Client: The target is DNA mismatch repair protein MutT, from Actinomycetota.

Target sequence: MSPSLNLRTAGLKLYSRLPSVVTQRAVRIAMPSFTLGVMPVISRPDGRVLLVRHSYMAGWGFPGGLVNRRERPEVAVARETREEVGLRIELIGEPAVTVDPFKQVIRVIYPAVPASGVDPMAARPASEEIIEVKWFDPKQLPSLAPEAREALATLERARGGYR

Starting nanobody, numbered sequentially along its chain: QVKLQESGGGLVQPGESLTLSCAVSVRFTIGDIRGWYRQAPGKQREMVASINNSGGTKYLDSVKGRFTVSRDNTKNTVKLQMNSLKPEDTAIYYCNAAILRRHGDINYWGQGTQVTVSS

Predicted structure:
């Protein structure tokens, strides 16, 4: 006797009675998703900002990375900064958000300072992907990667209010 | 590391069609972009068409309605259907894969394939 169990038909009849968490999963799979990234804009007391050169990118950028599963963005930005440049940071003020709907990427931009008791000059390349780490006068910034340019402009707009 | 191989270029008459194809050695995942750029002699490279992981597309204005970008994620290919070709479409066409990394995209390029539309 060949297998005759019709699991497809039984599965369809049970689908309408599934808990809401299961049907919410189905919606999440069917709908477009976004990747969530974070970037710190880290300022010293003299106003200089921390930039990195990444081995794969033209121009200078901010430290940062992607938010892991079940990780809060503010935790992720601190983790990525330690991993990439070896610097502990304190988040200040309100973050800004950038959205690229075509790439389906959201980035949270955190203004930050080095944590209390940390020497800002101890920041250095701390992962293989980071080839340079330097502090720059915001009035004399080097050529920025596009994402860094957008992040800085967005944060300045949000921090400076409405002009 | 990531390899892109174009095919399908050639010489055609105005009004004819060509299909470009590009095999990409890595899977197409969320946050990634695939597409086609072109560069005519003496001009800057310009985006012609791009496609995201959800199937959303963008096109250069001058090719809208004539060109269609598509993908086959099972075969890791991206194609460009070029209809109603004009002499101004003459260029080297490059396949592009933009792969999402921590700070932005890493862009990978094919060697390019020549498309010539005789005048």

Consultant: All the structures and binding effects we discuss are computed, not measured.

Client: How does the p.Gly31Met variant fare against the starting design?

Consultant: It is predicted to fare worse. The binder's Gly31, in CDR1, only grazes target Lys103, and with methionine there the nanobody has no reliable placement. The loop may need glycine's small size or backbone freedom.

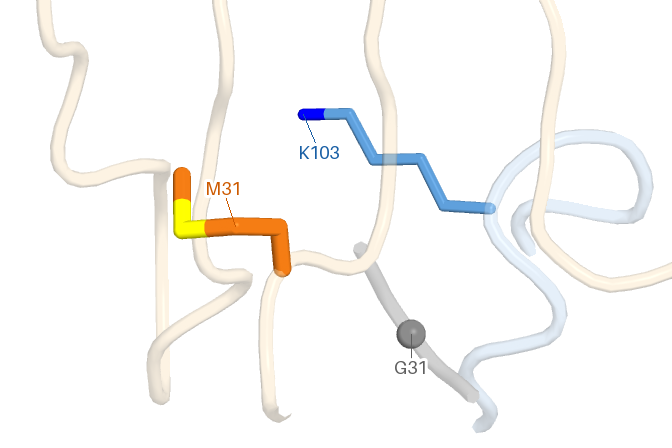
p.Gly31Met overlaid on the earlier pose near target Lys103, with the old side chain gray, the new one orange and target residues blue. Only one of the repeated predictions is pictured each time, with dashes for its possible hydrogen bonds; the text follows the consensus of the predictions, so the two can differ.

Client: Would you keep or drop p.Ile51Thr with p.Gly56Pro and p.Arg102Tyr?

Consultant: Drop it; predicted binding suffers. The binder's Arg102, in CDR3, forms salt bridges with target Glu80 and Glu84, which tyrosine cannot reproduce. The two CDR2 positions only brush target Phe102. No dependable pose emerges, and any of the three replacements could be responsible.

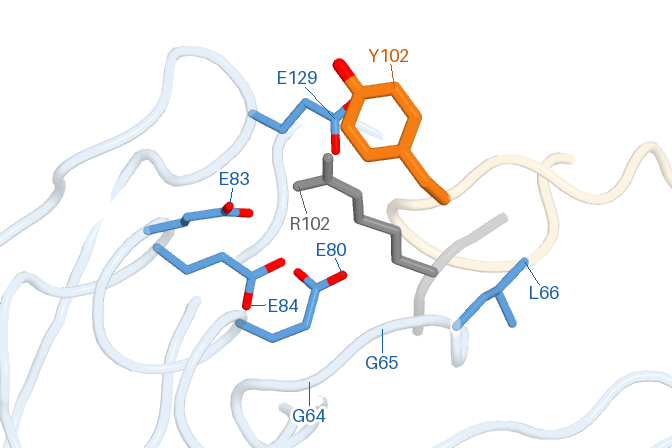
p.Arg102Tyr overlaid on the earlier pose near target Gly65, Glu80 and Glu84.

Client: What's p.Ser54Trp with p.Arg102Gln likely to do to binding?

Consultant: Likely diminish it. Bulky tryptophan replaces a CDR2 serine that hydrogen-bonds to target Gln104, while glutamine removes the positive charge facing the target's glutamates. Either could explain why the model finds no convincing fit.

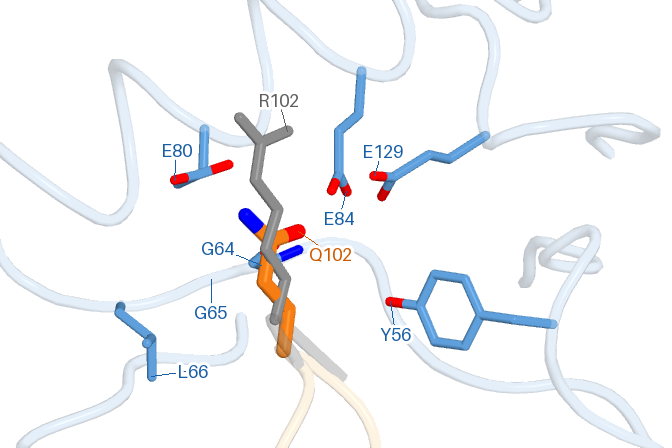
p.Arg102Gln with target Gly65, Glu80 and Glu84.

Client: What happens to affinity with p.Gly31Asp, p.Gly56Ser and p.Asp105Thr?

Consultant: Predicted affinity falls. The binder's Asp105, in CDR3, forms a salt bridge with target Lys103 but also lies near the like-charged target Glu147. Threonine removes that charge just as two glycines gain side chains. The pose becomes uncertain, and the effects cannot be separated.

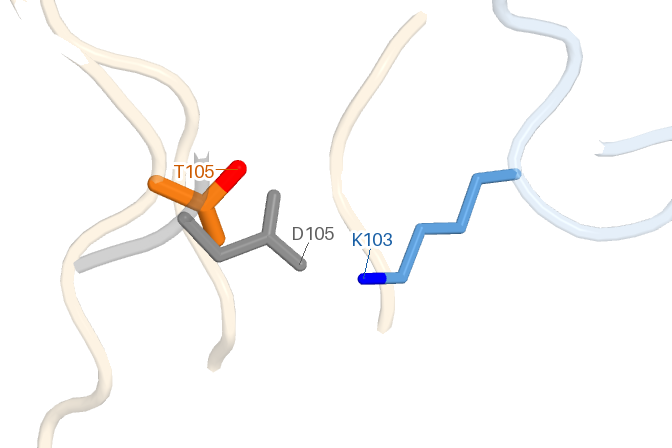
p.Asp105Thr overlaid on the earlier pose beside target Lys103.

Client: Does binding get worse or better with p.Gly31Val and p.Ser54Gly?

Consultant: Worse, most likely. Valine puts a branched side chain near target Lys103, and glycine removes the hydroxyl available to target Gln104. The prediction settles on no clear arrangement.

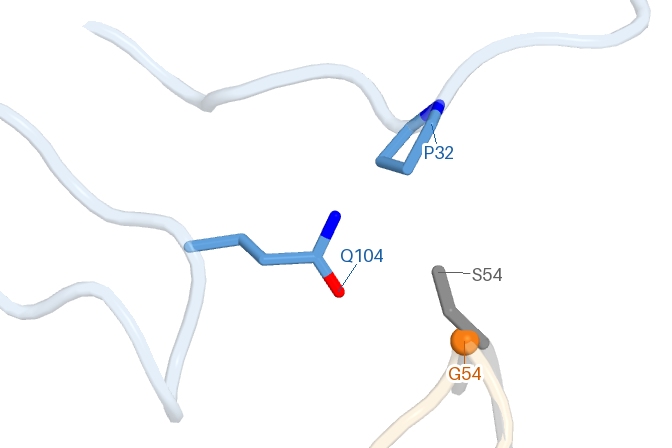
p.Ser54Gly overlaid on the earlier pose near target Pro32 and Gln104.

Client: Briefly: p.Gly31Gln plus p.Ser54Thr, and binding?

Consultant: They are predicted to impair it. Threonine retains a hydroxyl that could serve target Gln104, yet the placement is still unreliable. Every variant replacing the binder's Gly31 has lost ground, which suggests that glycine matters, though only methionine was tried alone.

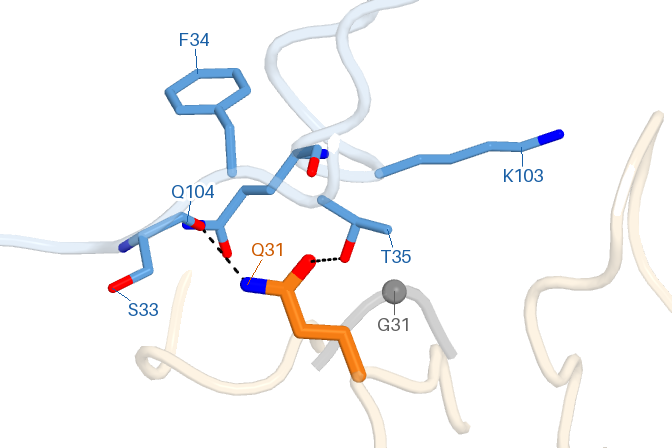
p.Gly31Gln with target Ser33, Thr35 and Lys103.

Client: How does p.Asn52Phe with p.His103Phe compare with the baseline, still the starting design?

Consultant: It fares worse in the prediction, with no trustworthy pose. The binder's Asn52, in CDR2, hydrogen-bonds to the backbone of target Phe102. Its His103, in CDR3, nestles against target His54, Pro63 and Gly64, hydrogen-bonding to Glu84 and the Gly64 backbone. Phenylalanine side chains cannot make those bonds, a plausible cost at either site.

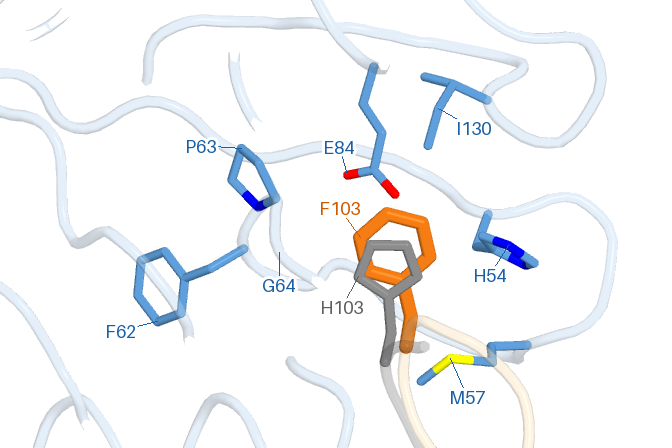
p.His103Phe overlaid on the earlier pose among target His54, Pro63, Gly64 and Glu84.

Client: Keep or drop p.Leu100Pro?

Consultant: Drop it; binding is expected to suffer. The binder's Leu100, in CDR3, rests against target Thr35 and Val105. Proline has less reach and constrains the backbone, either of which may explain the lack of a credible pose.

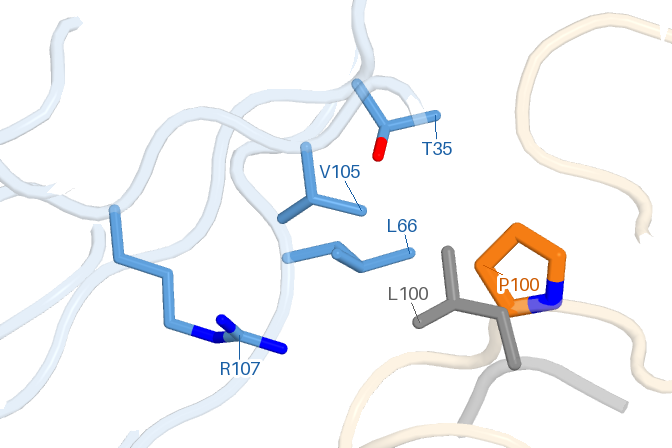
p.Leu100Pro with target Thr35 and Val105.

Client: What are p.Ile30Val and p.Arg102Lys likely to do together?

Consultant: Likely enhance binding greatly, making this the new baseline. In CDR1, the smaller Val30 keeps isoleucine's contact with target Ser33 and adds contact with Phe34 and a backbone hydrogen bond to Thr35. The binder's Lys102 gives up the salt bridge to target Glu84 but keeps the one to Glu80, now also lying against that residue as well as Gly65. A snugger fit with the charge preserved may explain the gain, but neither replacement is isolated.

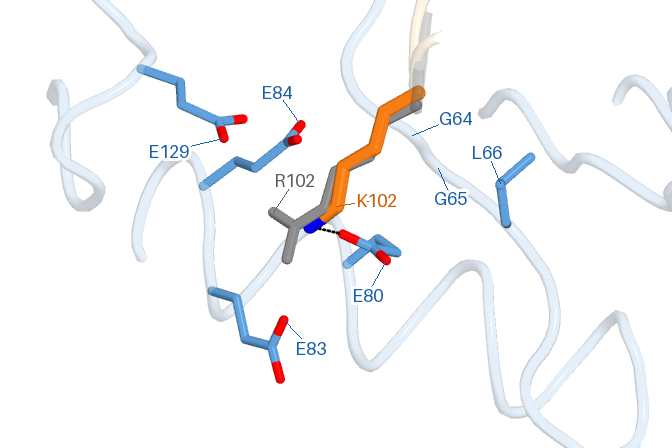
p.Arg102Lys with target Gly65, Glu80 and Glu84.

Client: What happens to affinity on adding p.Asn52Asp, p.Leu100Trp and p.Asp105Leu?

Consultant: Predicted affinity falls sharply, and no secure pose remains. Aspartate lacks asparagine's hydrogen-bond donor beside target Phe102, tryptophan may crowd target Thr35 and Val105, and leucine cannot form the salt bridge with target Lys103. Any of these could contribute.

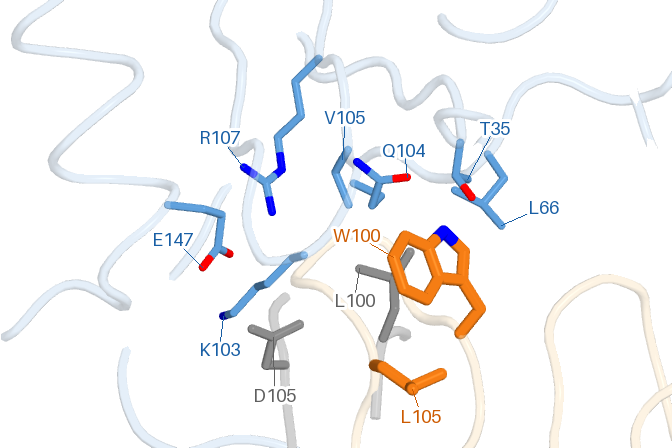
p.Leu100Trp and p.Asp105Leu with target Thr35, Lys103, Val105 and Glu147.

Client: Is binding worse or better with p.Ser54Tyr, p.Gly56Val and p.Lys58Arg?

Consultant: Worse, most likely. The binder's Tyr54 trades serine's hydrogen bond to target Gln104 for one to the Ser33 backbone, and leans on Pro32 and Gln104. Its Val56 and Arg58 both contact target Phe102. However, its Val30 loses the contact with target Phe34 and the bond to Thr35, so CDR2's new contacts may come at CDR1's expense.

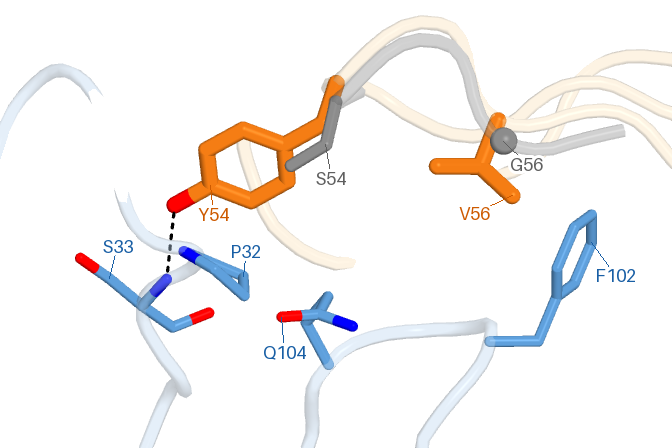
p.Ser54Tyr and p.Gly56Val with target Pro32, Ser33, Phe102 and Gln104.

Client: Briefly: p.Ile51Phe and binding?

Consultant: It severely impairs predicted binding, leaving the pose unresolved. The binder's Ile51 hardly reaches target Phe102, so contacts don't explain this. The larger ring might disturb the nanobody's own packing beneath CDR2.

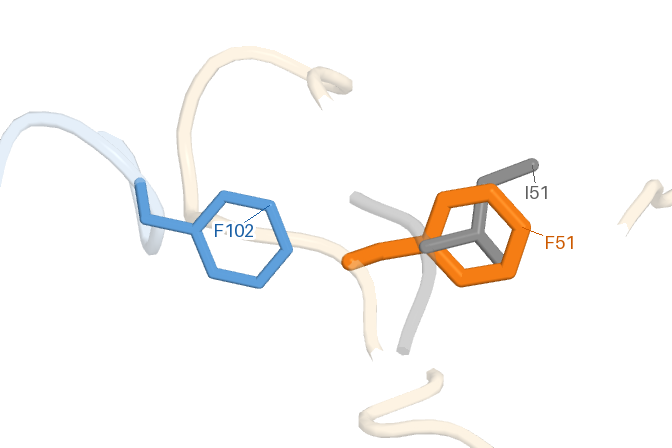
p.Ile51Phe overlaid on the earlier pose near target Phe102.

Client: How does p.Ser50Thr with p.Gly56Trp fare against the baseline?

Consultant: About equally, by prediction, so the baseline stays. In CDR2, threonine touches target Phe102 as serine does, and tryptophan turns a marginal contact with that ring into a fuller one. More contact there brings no evident net benefit.

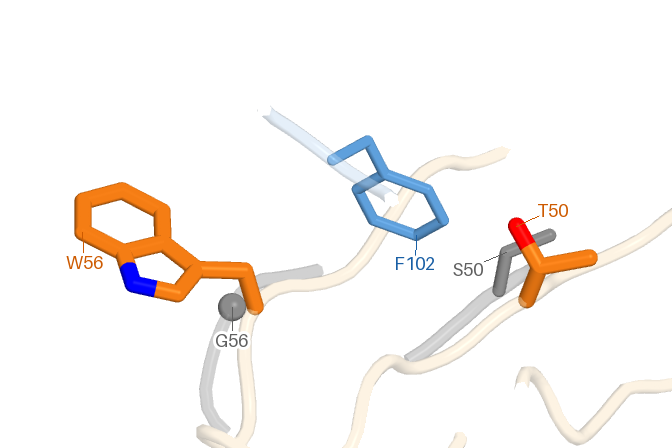
p.Ser50Thr and p.Gly56Trp around target Phe102.

Client: Would you keep or drop p.Ser50Thr with p.Ala98Ser and p.Ile106Val?

Consultant: Keep it; predicted binding improves, and it becomes the baseline. The binder's Thr50 stays against target Phe102, and in CDR3 its Val106 stays against target Tyr56, while position 98 has no lasting target contact before or after. The unchanged binder His103 gains a hydrogen bond to target Tyr56. CDR3 may be settling differently, but no single replacement can take the credit.

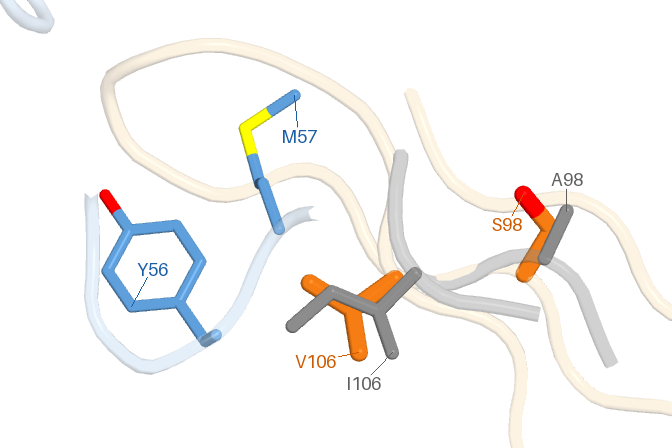
p.Ile106Val and p.Ala98Ser, with target Tyr56 and Met57.

Client: What's p.Arg34Leu likely to do?

Consultant: Likely diminish binding. Neither side chain at this CDR1 position makes steady contact with the target, so the interface offers no explanation. Arginine may help support the binder's loops.

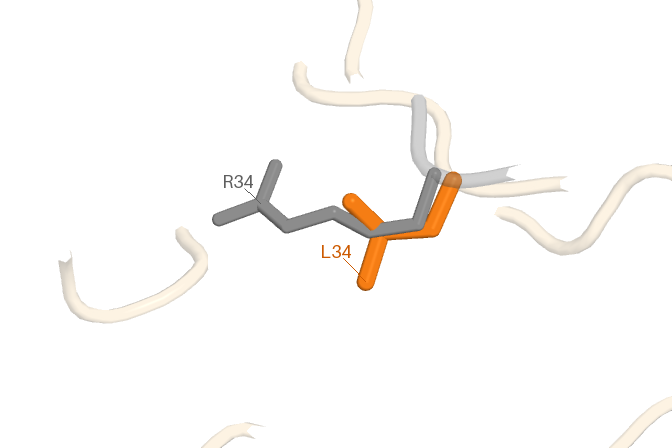
p.Arg34Leu, with no target residue close enough to be drawn.

Client: What happens to affinity with p.Lys58Asp and p.Val106Leu?

Consultant: It is expected to fall steeply. The binder's Asp58 still contacts target Phe102 and its Leu106 still contacts target Tyr56, but its Lys102 no longer lies snugly against target Glu80. The charge reversal or leucine's extra bulk may shift the fit, though the contacts hardly account for so large a drop.

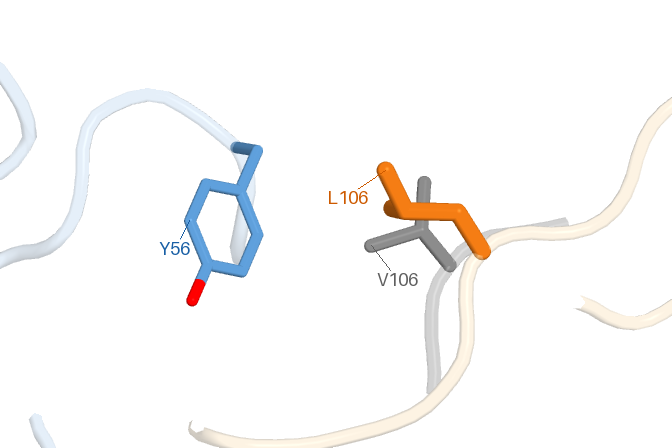
p.Val106Leu beside target Tyr56.

Client: Does binding get worse or better with p.Asp105Ser?

Consultant: Better, most likely, and this joins the baseline. Serine exchanges the salt bridge with target Lys103 for a hydrogen bond and keeps the baseline's backbone hydrogen bond to target Glu147. Removing the negative charge beside that glutamate probably relieves repulsion. Threonine and leucine also removed it, but those losing variants carried other replacements, and neither side chain is as small.

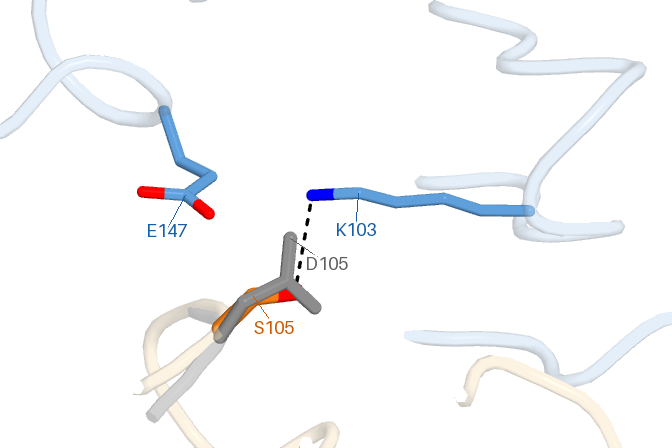
p.Asp105Ser with target Lys103 and Glu147.

Client: Briefly: p.Ile51Pro, p.Asn53Val and p.Leu100Ile, and binding?

Consultant: They are predicted to impair it greatly, with no well-defined pose. The binder's Ile51 and Asn53 only skim target Phe102 and Gln104, respectively, but proline could distort CDR2. Isoleucine also changes the shape presented to target Thr35 and Val105. The cause remains open.

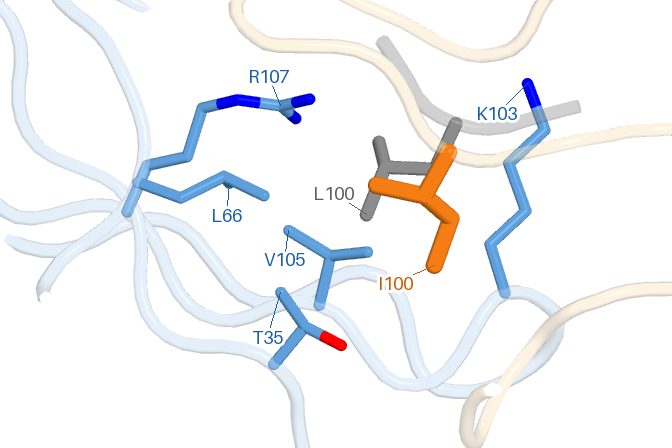
p.Leu100Ile with target Thr35 and Val105.

Client: Which design is best overall?

Consultant: The one carrying p.Ile30Val, p.Ser50Thr, p.Ala98Ser, p.Arg102Lys, p.Asp105Ser and p.Ile106Val. It is predicted to bind far better than the start, with moderate confidence in the modelled interface.

Final sequence: QVKLQESGGGLVQPGESLTLSCAVSVRFTVGDIRGWYRQAPGKQREMVATINNSGGTKYLDSVKGRFTVSRDNTKNTVKLQMNSLKPEDTAIYYCNASILRKHGSVNYWGQGTQVTVSS

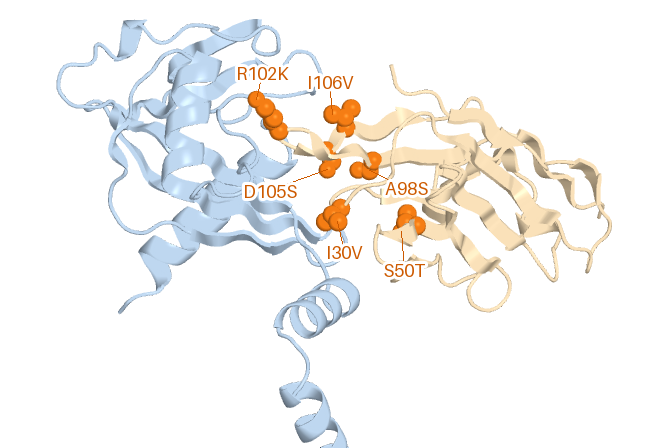
The whole final complex, with the target pale blue, the binder pale orange and side chains that differ from the start as orange spheres.

Client: What does this target want from a binder?

Consultant: The predictions favor a CDR3 that pairs a positive charge, Lys102, with target Glu80, and a hydrogen-bonding ring, His103, with target His54, Tyr56, Gly64 and Glu84. They favor small, neutral, polar Ser105 between target Lys103 and Glu147. Moderately sized hydrophobic side chains suit the flanks: Leu100 against target Thr35 and Val105, and Val106 against target Tyr56 and Met57, with the binder's Arg101 also resting on Tyr56.

In CDR1, they favor compact Val30 along target Ser33 to Thr35, and Gly31, whose backbone hydrogen-bonds to that of target Lys103 in the final model. The binder's Ile33, Thr50, Asn52 and Lys58 surround target Phe102, while its Ser54 offers a hydroxyl to target Gln104.

The clearest things to avoid are enlarging the binder's Gly31, putting proline at 100, and disturbing Ile51 or Arg34 despite their scant target contact. Neutralizing binder position 102, making 103 nonpolar, making 58 acidic or adding bulk at 54 also looks unfavorable, though that evidence comes only from combined replacements.